# Fitting a helical minibinder to a Symbiobacterium gene transfer agent family protein

The surface covered by this binder was made of several helices and neighboring loops of its target, a gene transfer agent family protein from Symbiobacterium. It combined nonpolar side chains with a scattering of acidic ones.

Target sequence: MQYVNIELDKPRRIRFDTNALCDAEEALGVGIGAMMNQQMGFRAIRALLWAGLRWEDRGLTLERTGRLMQQFLENGGGFDALAEKVTSALLASGLFKTQGDEGNGEAEAAT

Starting binder, 78 residues: SSMAERIEDLFEFLKFFFFQNAQKYRRLLEEAEKKGASGEEIEKIREKLERTKKMYREIKEAQEQYREQEKKKEEAAQ

The predicted pose of the binder on its target:
Amino acid sequence: MQYVNIELDKPRRIRFDTNALCDAEEALGVGIGAMMNQQMGFRAIRALLWAGLRWEDRGLTLERTGRLMQQFLENGGGFDALAEKVTSALLASGLFKTQGDEGNGEAEAAT
Amino acid sequence: SSMAERIEDLFEFLKFFFFQNAQKYRRLLEEAEKKGASGEEIEKIREKLERTKKMYREIKEAQEQYREQEKKKEEAAQ
């Protein structure tokens, strides 16, 4: 399963599967389709980041994730850069791949 | 299925997000050039625009691959 590295309070790995997407939807209280408004943009990215980090940090909360996002922004990251990381992890996931397919997931480090 | 619809909604959300950001950076670049901003300032905006465009293209390509795989699944189920 592929992941994307991100520097937050420490090096962390963002990874998505079907359960992570369900977690993100539950955190938003709406389906993914409602993410289109501007207010949902920040909430959507936080929900996705939280859901993508949980596989390595089961105690992570949405509030803590928000503080990690704030630290990322203050350290010179951008909200766009954060969204790029989350998106890259989604694209590297197996959500649209089968076991027999070969993707180009070589850019992300594995552990 | 509802999972397939939710995945398509995710692709549409991501495309919309990065499309809007690209439009924002295009406007910022135009304004900076009009005002005679420094080469460093213009280059920073241009780099953000190019990264945003690249992300949009990658999302679009992934969505197309996803749709192809879903089409194969439908054909195999017939």

The binder's first helix ran past target Glu25, Ile32, Met36 and Ala44 toward Phe79 and Asp80. Its second helix followed target Glu84 and Thr87 out to Phe96, in a loop. All structures and binding effects described here were predicted by computation, not measured in a laboratory. At each step, a script made one or two mutations in the incumbent, the best binder up to that point.

## Step 1: E58Y

E58Y was predicted to destabilize the complex severely and was discarded. Glu58, on the binder's second helix, had only grazed target Leu91, and tyrosine did little more, brushing target Leu91 and Ala109. On the first helix, Phe13 gained target Met40, while Asp9 and Leu10 lost target Ile32 and Leu21, respectively. The ring may have disturbed the wider fit without finding useful packing of its own.

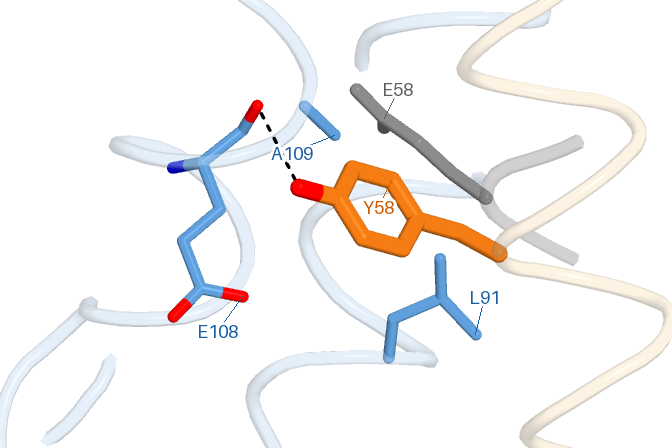
E58Y is shown with the old side chain in gray, the new one in orange, and target Leu91, Glu108 and Ala109 in blue. Each close-up shows one of several predicted models, with close polar atoms joined by dashes; the text counts only contacts that most of the models share.

## Step 2: E58L

With E58L, predicted stability was essentially unchanged, so the starting design remained the incumbent. Leucine made real nonpolar contact with target Leu91, which glutamate had merely skimmed. Elsewhere, gains and losses may have cancelled: binder Leu10 traded target Leu21 for Leu48, for example, and binder Leu14 lost target Thr87.

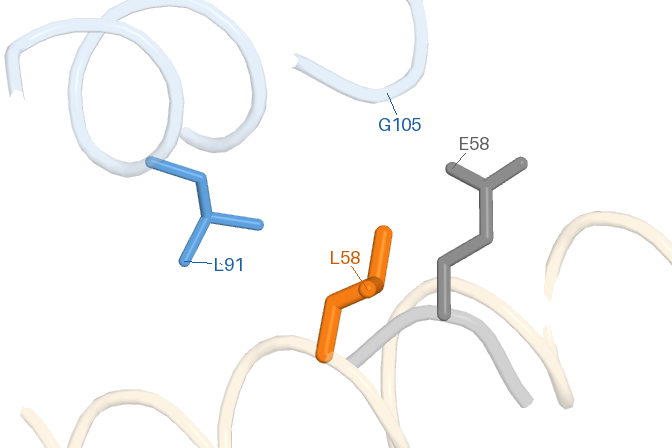
E58L is shown with target Leu91 and Gly105.

## Step 3: I59W

The prediction for I59W was a strongly destabilized complex, and isoleucine stayed. Ile59, on the second helix, had rested against target Thr87, whereas tryptophan could not be placed reliably. Its double ring may have been too large for the space between the helices.

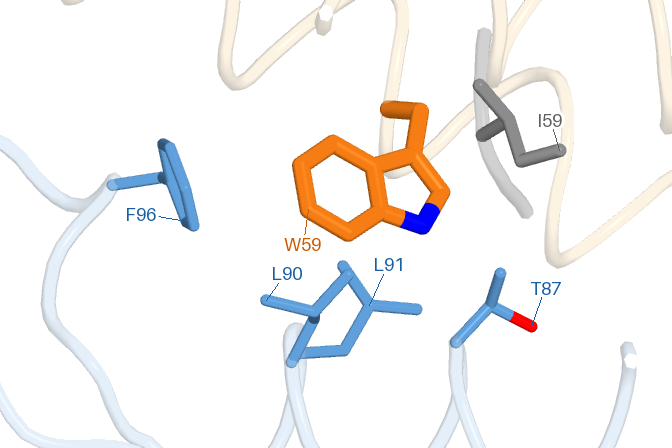
I59W appears beside target Thr87, Leu90, Leu91 and Phe96.

## Step 4: D9S/F18K

Together, D9S/F18K were predicted to destabilize the complex greatly, and neither was kept. On the first helix, Asp9 had lain against target Ile32 and Gly33, and Phe18 across target Ala83, Glu84 and Thr87. Neither replacement had a trustworthy modelled position. Lysine might seem suited to an acidic neighborhood, but it lacks a ring's broad packing face. Either mutation could have caused the damage.

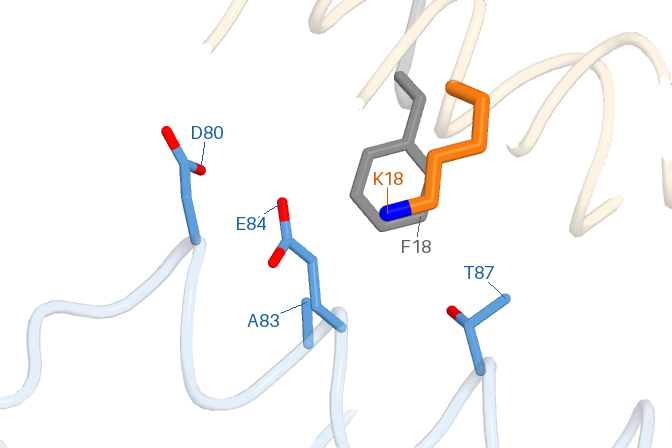
F18K is shown near target Asp80, Ala83, Glu84 and Thr87.

## Step 5: I7A/Y66S

I7A/Y66S was predicted to destabilize the complex and was dropped. Ile7, on the first helix, had lightly touched target Leu95, while Ala7 met target Phe96. On the second helix, Tyr66 had packed against that same target ring, which serine hardly reached. Lost aromatic packing was a plausible cost, although the two truncations were not separated.

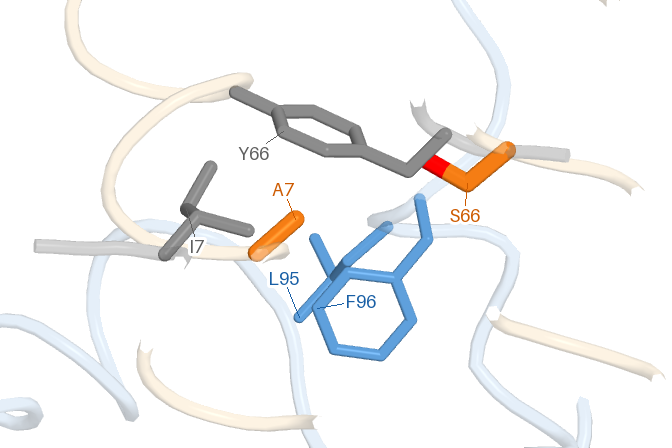
I7A/Y66S is shown with target Leu95 and Phe96.

## Step 6: F17L/A62F

F17L/A62F was predicted to stabilize the complex, and this variant became the incumbent. On the first helix, Leu17 retained phenylalanine's contact with target Phe79 but exchanged target Ala83 for Ile45. On the second, Ala62 had reached only target Phe96, whereas Phe62 spanned target Leu90, Leu91 and Phe96, a nonpolar cluster well suited to an aromatic ring.

The binder also shifted. Its Met3 gained target Cys22 and Glu25, and its Leu10 left target Leu21, Ile32 and Leu90 for Leu48. This step alone could not divide the credit between the mutations.

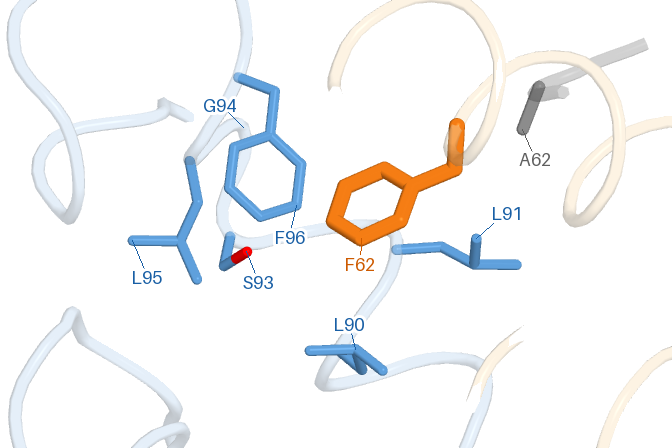
A62F is shown among target Leu90, Leu91, Leu95 and Phe96.

## Step 7: F16T

F16T made no appreciable difference to predicted stability and was not adopted. Threonine preserved this first-helix position's packing against target Met36, although binder Phe13 and Leu17 lost target Met40 and Ile45, respectively. The contact with the target's Met36 apparently did not require a large ring.

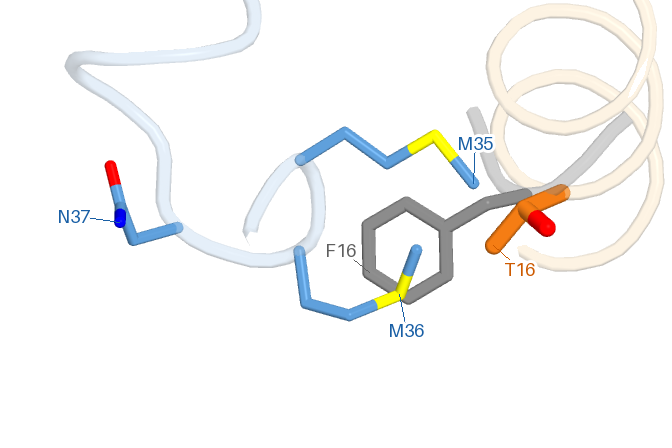
F16T appears alongside target Met35, Met36 and Asn37.

## Step 8: T52V

T52V was predicted to destabilize the complex sharply, leaving the incumbent in place. Thr52, on the second helix, had just brushed target Glu84, and valine found no consistent partner. The salt bridge from binder Lys24 to target Asp80 disappeared, as did packing between binder Ile59 and target Leu91. Swapping a hydroxyl for a methyl may have altered how the binder's helices sat together, but the local contacts did not explain so large an effect.

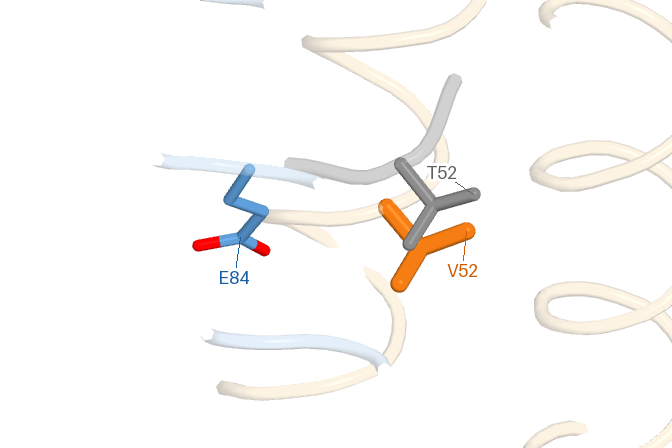
T52V is shown with target Glu84.

## Step 9: E12K/L14F

A large predicted destabilization followed E12K/L14F, and both mutations were set aside. On the first helix, Glu12 had scarcely met target Met36, while Leu14 had nestled against target Leu48. The positions of both new side chains were uncertain. Phenylalanine may have crowded a site that fitted leucine, though the charge reversal could also have contributed.

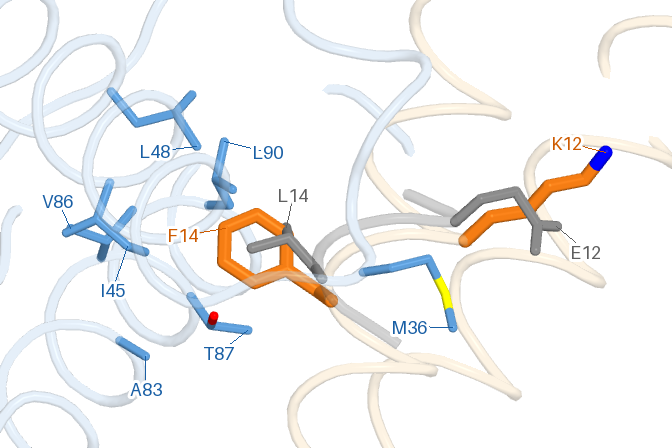
E12K/L14F is shown with target residues including Met36, Ile45, Leu48 and Thr87.

## Step 10: S1Y/F13S

S1Y/F13S was predicted to destabilize the complex substantially and went no further. Binder position 1, in the terminal loop, had no lasting target contact as either residue. Phe13, on the first helix, had covered target Ile32, Met40, Gly41 and Ala44, but serine reached only target Met36. The binder moved, and its Phe16 lost that methionine. Uncovering a nonpolar patch seemed the likelier cause, although S1Y was not tested alone.

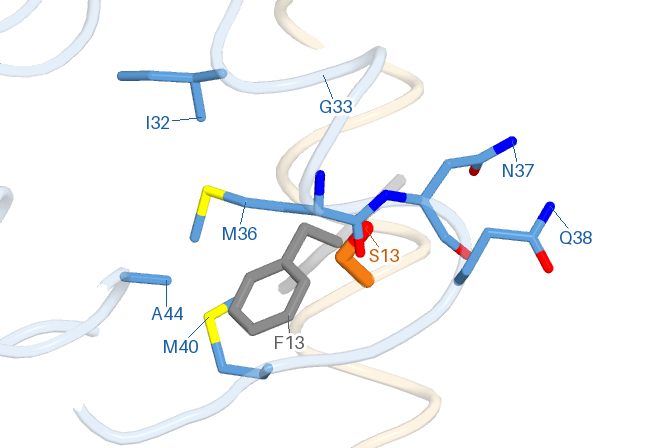
F13S is shown facing target Ile32, Met36, Met40 and Ala44.

## Step 11: Q69I

The mutation Q69I was predicted to destabilize the complex, so glutamine was retained. Both side chains packed against target Phe96 from the second helix. The losses lay on the first, where Met3, Asp9 and Leu17 parted from target Glu25, Gly33 and Phe79, respectively. Added hydrophobicity brought no new partner, and the link to those other changes was unclear.

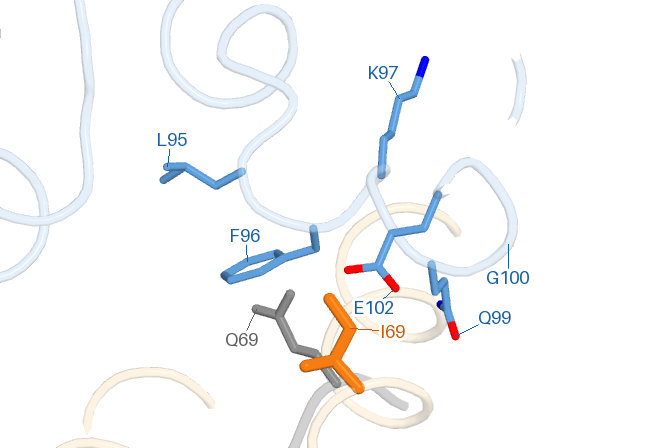
Q69I appears near target Leu95, Phe96 and Lys97.

## Step 12: D9E/F18W

In combination, D9E/F18W were predicted to destabilize the complex, and the incumbent held. Binder Asp9 had contacted target Gly33. The longer glutamate added target Ile32 but brought its negative charge close to target Glu25. Binder Trp18 kept phenylalanine's packing against target Ala83, Glu84 and Thr87 and added a hydrogen bond to the threonine. Losses elsewhere included the contact of binder Phe62 with target Leu90. Repulsion, extra bulk or both may have outweighed the gains.

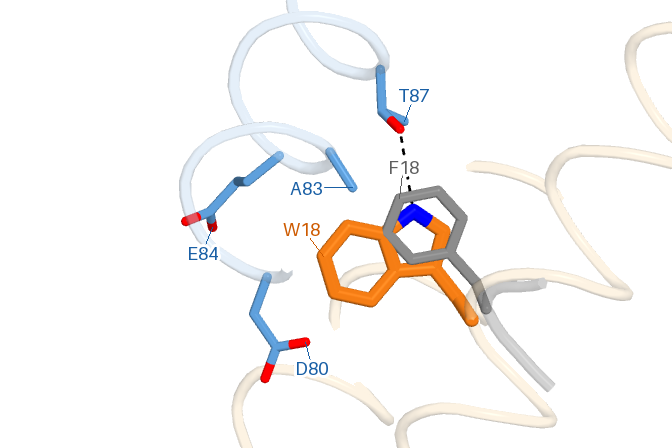
F18W is shown against target Asp80, Ala83, Glu84 and Thr87.

## Step 13: Y66F

The mutation Y66F was predicted to stabilize the complex and joined F17L/A62F in the incumbent. This second-helix ring lay against target Phe96 both before and after, so the contacts offered no direct explanation. Removing the hydroxyl may have made the ring easier to bury, since a polar group pays a price for leaving water without finding a hydrogen-bond partner.

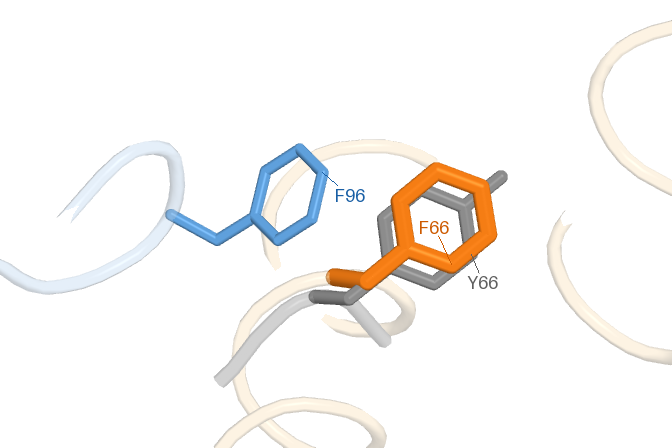
Y66F is shown next to target Phe96.

## Step 14: F18W

On its own, F18W was predicted to destabilize the complex and was rejected. Binder Phe18 had covered target Ala83, Glu84 and Thr87. Tryptophan instead covered target Asp80, Ala83 and Glu84, again hydrogen-bonding to Thr87. The binder shifted, gaining some contacts, but its Met3 and Arg6 lost their packing against target Glu25. Accommodating the larger ring apparently cost more than the hydrogen bond returned, which may also have applied in step 12.

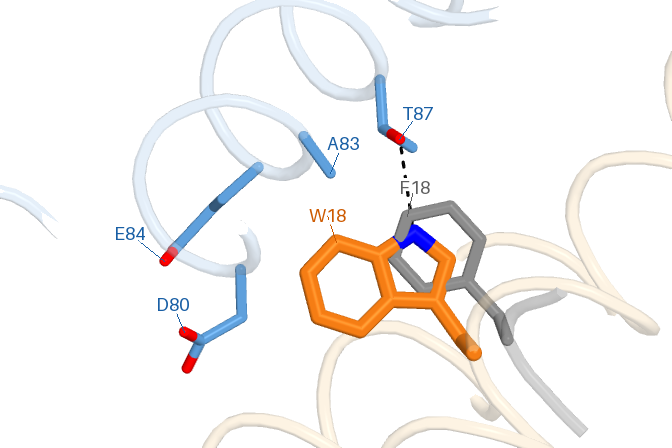
The single mutation F18W appears with target Asp80, Ala83, Glu84 and Thr87.

## Step 15: F62A

The reversion F62A was predicted to destabilize the complex heavily, and Phe62 stayed. Where the ring had engaged target Leu90, Leu91 and Phe96, alanine made only glancing contact with the last two. Binder Met3 also lost target Glu25, and binder Leu10 lost target Leu48, undoing contacts acquired in step 6. This isolated half of that earlier pair and suggested that Phe62 helped seat the whole binder.

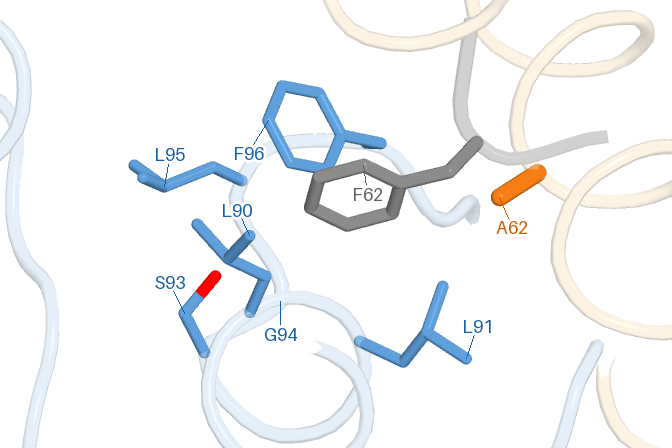
F62A is shown among target Leu90, Leu91, Leu95 and Phe96.

## Step 16: L14Y/F16S

For L14Y/F16S, the prediction was a greatly destabilized complex, and the pair was discarded. On the first helix, Leu14 had contacted target Leu48 and Phe16 target Met36, but no dependable arrangement emerged for their replacements. Position 16 had tolerated a small polar residue in step 7, while a ring at position 14 had accompanied the loss in step 9. Suspicion therefore fell on L14Y, without proof.

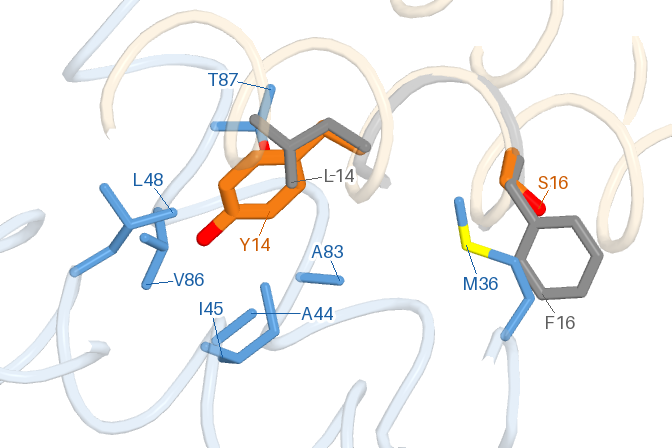
L14Y/F16S is laid onto the earlier design's pose, near target Met36, Ala44, Ile45 and Leu48.

## Step 17: F13L

F13L was predicted to stabilize the complex and was carried forward. Leucine preserved this first-helix position's contacts with target Met36, Met40, Gly41 and Ala44. Meanwhile, binder Leu10 gained target Ala44, and binder Phe16 gained target Asn37. Unlike the serine in step 10, leucine could still cover the patch, and its smaller size relative to phenylalanine may have let its neighbors settle closer.

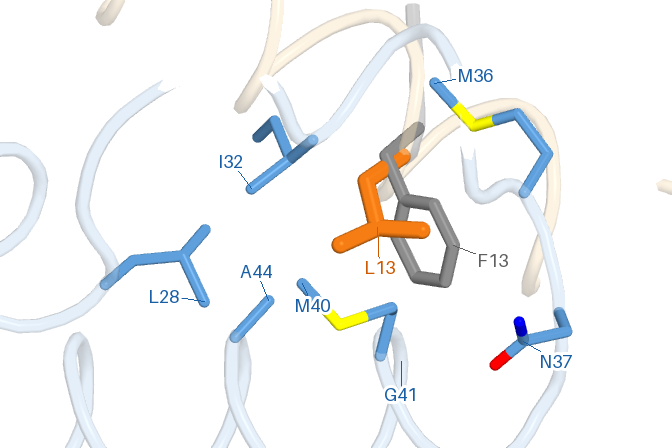
F13L is shown facing target Met36, Asn37, Met40, Gly41 and Ala44.

## The final design

The best design carried F13L/F17L/A62F/Y66F, a combination predicted to stabilize the complex greatly relative to the start. Its interface was modelled with confidence.

Final binder: SSMAERIEDLFELLKFLFFQNAQKYRRLLEEAEKKGASGEEIEKIREKLERTKKMYREIKEFQEQFREQEKKKEEAAQ

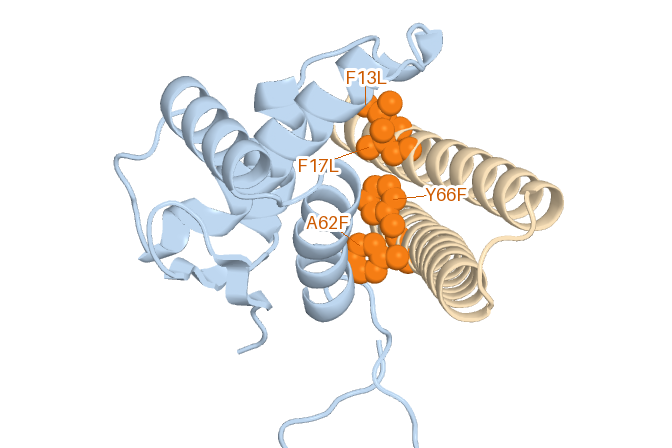
The whole final complex is shown with the target in pale blue, the binder in pale orange, and the F13L/F17L/A62F/Y66F side chains as orange spheres.

## What this target wants from a binder

The predictions favored medium-sized nonpolar side chains along the binder's first helix. Leu10, Leu13, Leu14 and Leu17 together covered the target surface around Met40, Ala44, Ile45, Leu48 and Phe79. The evidence for leucine was clearest at position 13, whereas its contribution at position 17 was never isolated. Binder position 18 favored phenylalanine over tryptophan, while position 16 also accepted threonine.

On the second helix, the predictions favored phenylalanine at positions 62 and 66, the first against target Leu90, Leu91 and Phe96 and the second against Phe96. Polar contacts completed the modelled interface. Binder Arg6, Lys24 and Arg51 formed salt bridges with target Glu25, Asp80 and Glu84, respectively, and binder Asn21 and Tyr25 hydrogen-bonded to target Asp80, though none of these was tested by mutation.

The predictions disfavored alanine at binder position 62, tyrosine at 58, tryptophan at 59, and the nonpolar swaps T52V and Q69I. Paired mutations cast less certain doubt on rings at 14, lysine at 18 and serine at 13 or 66. Overall, they favored nonpolar side chains sized to each patch, since extra bulk or a new hydrogen bond could come at the expense of the fit elsewhere.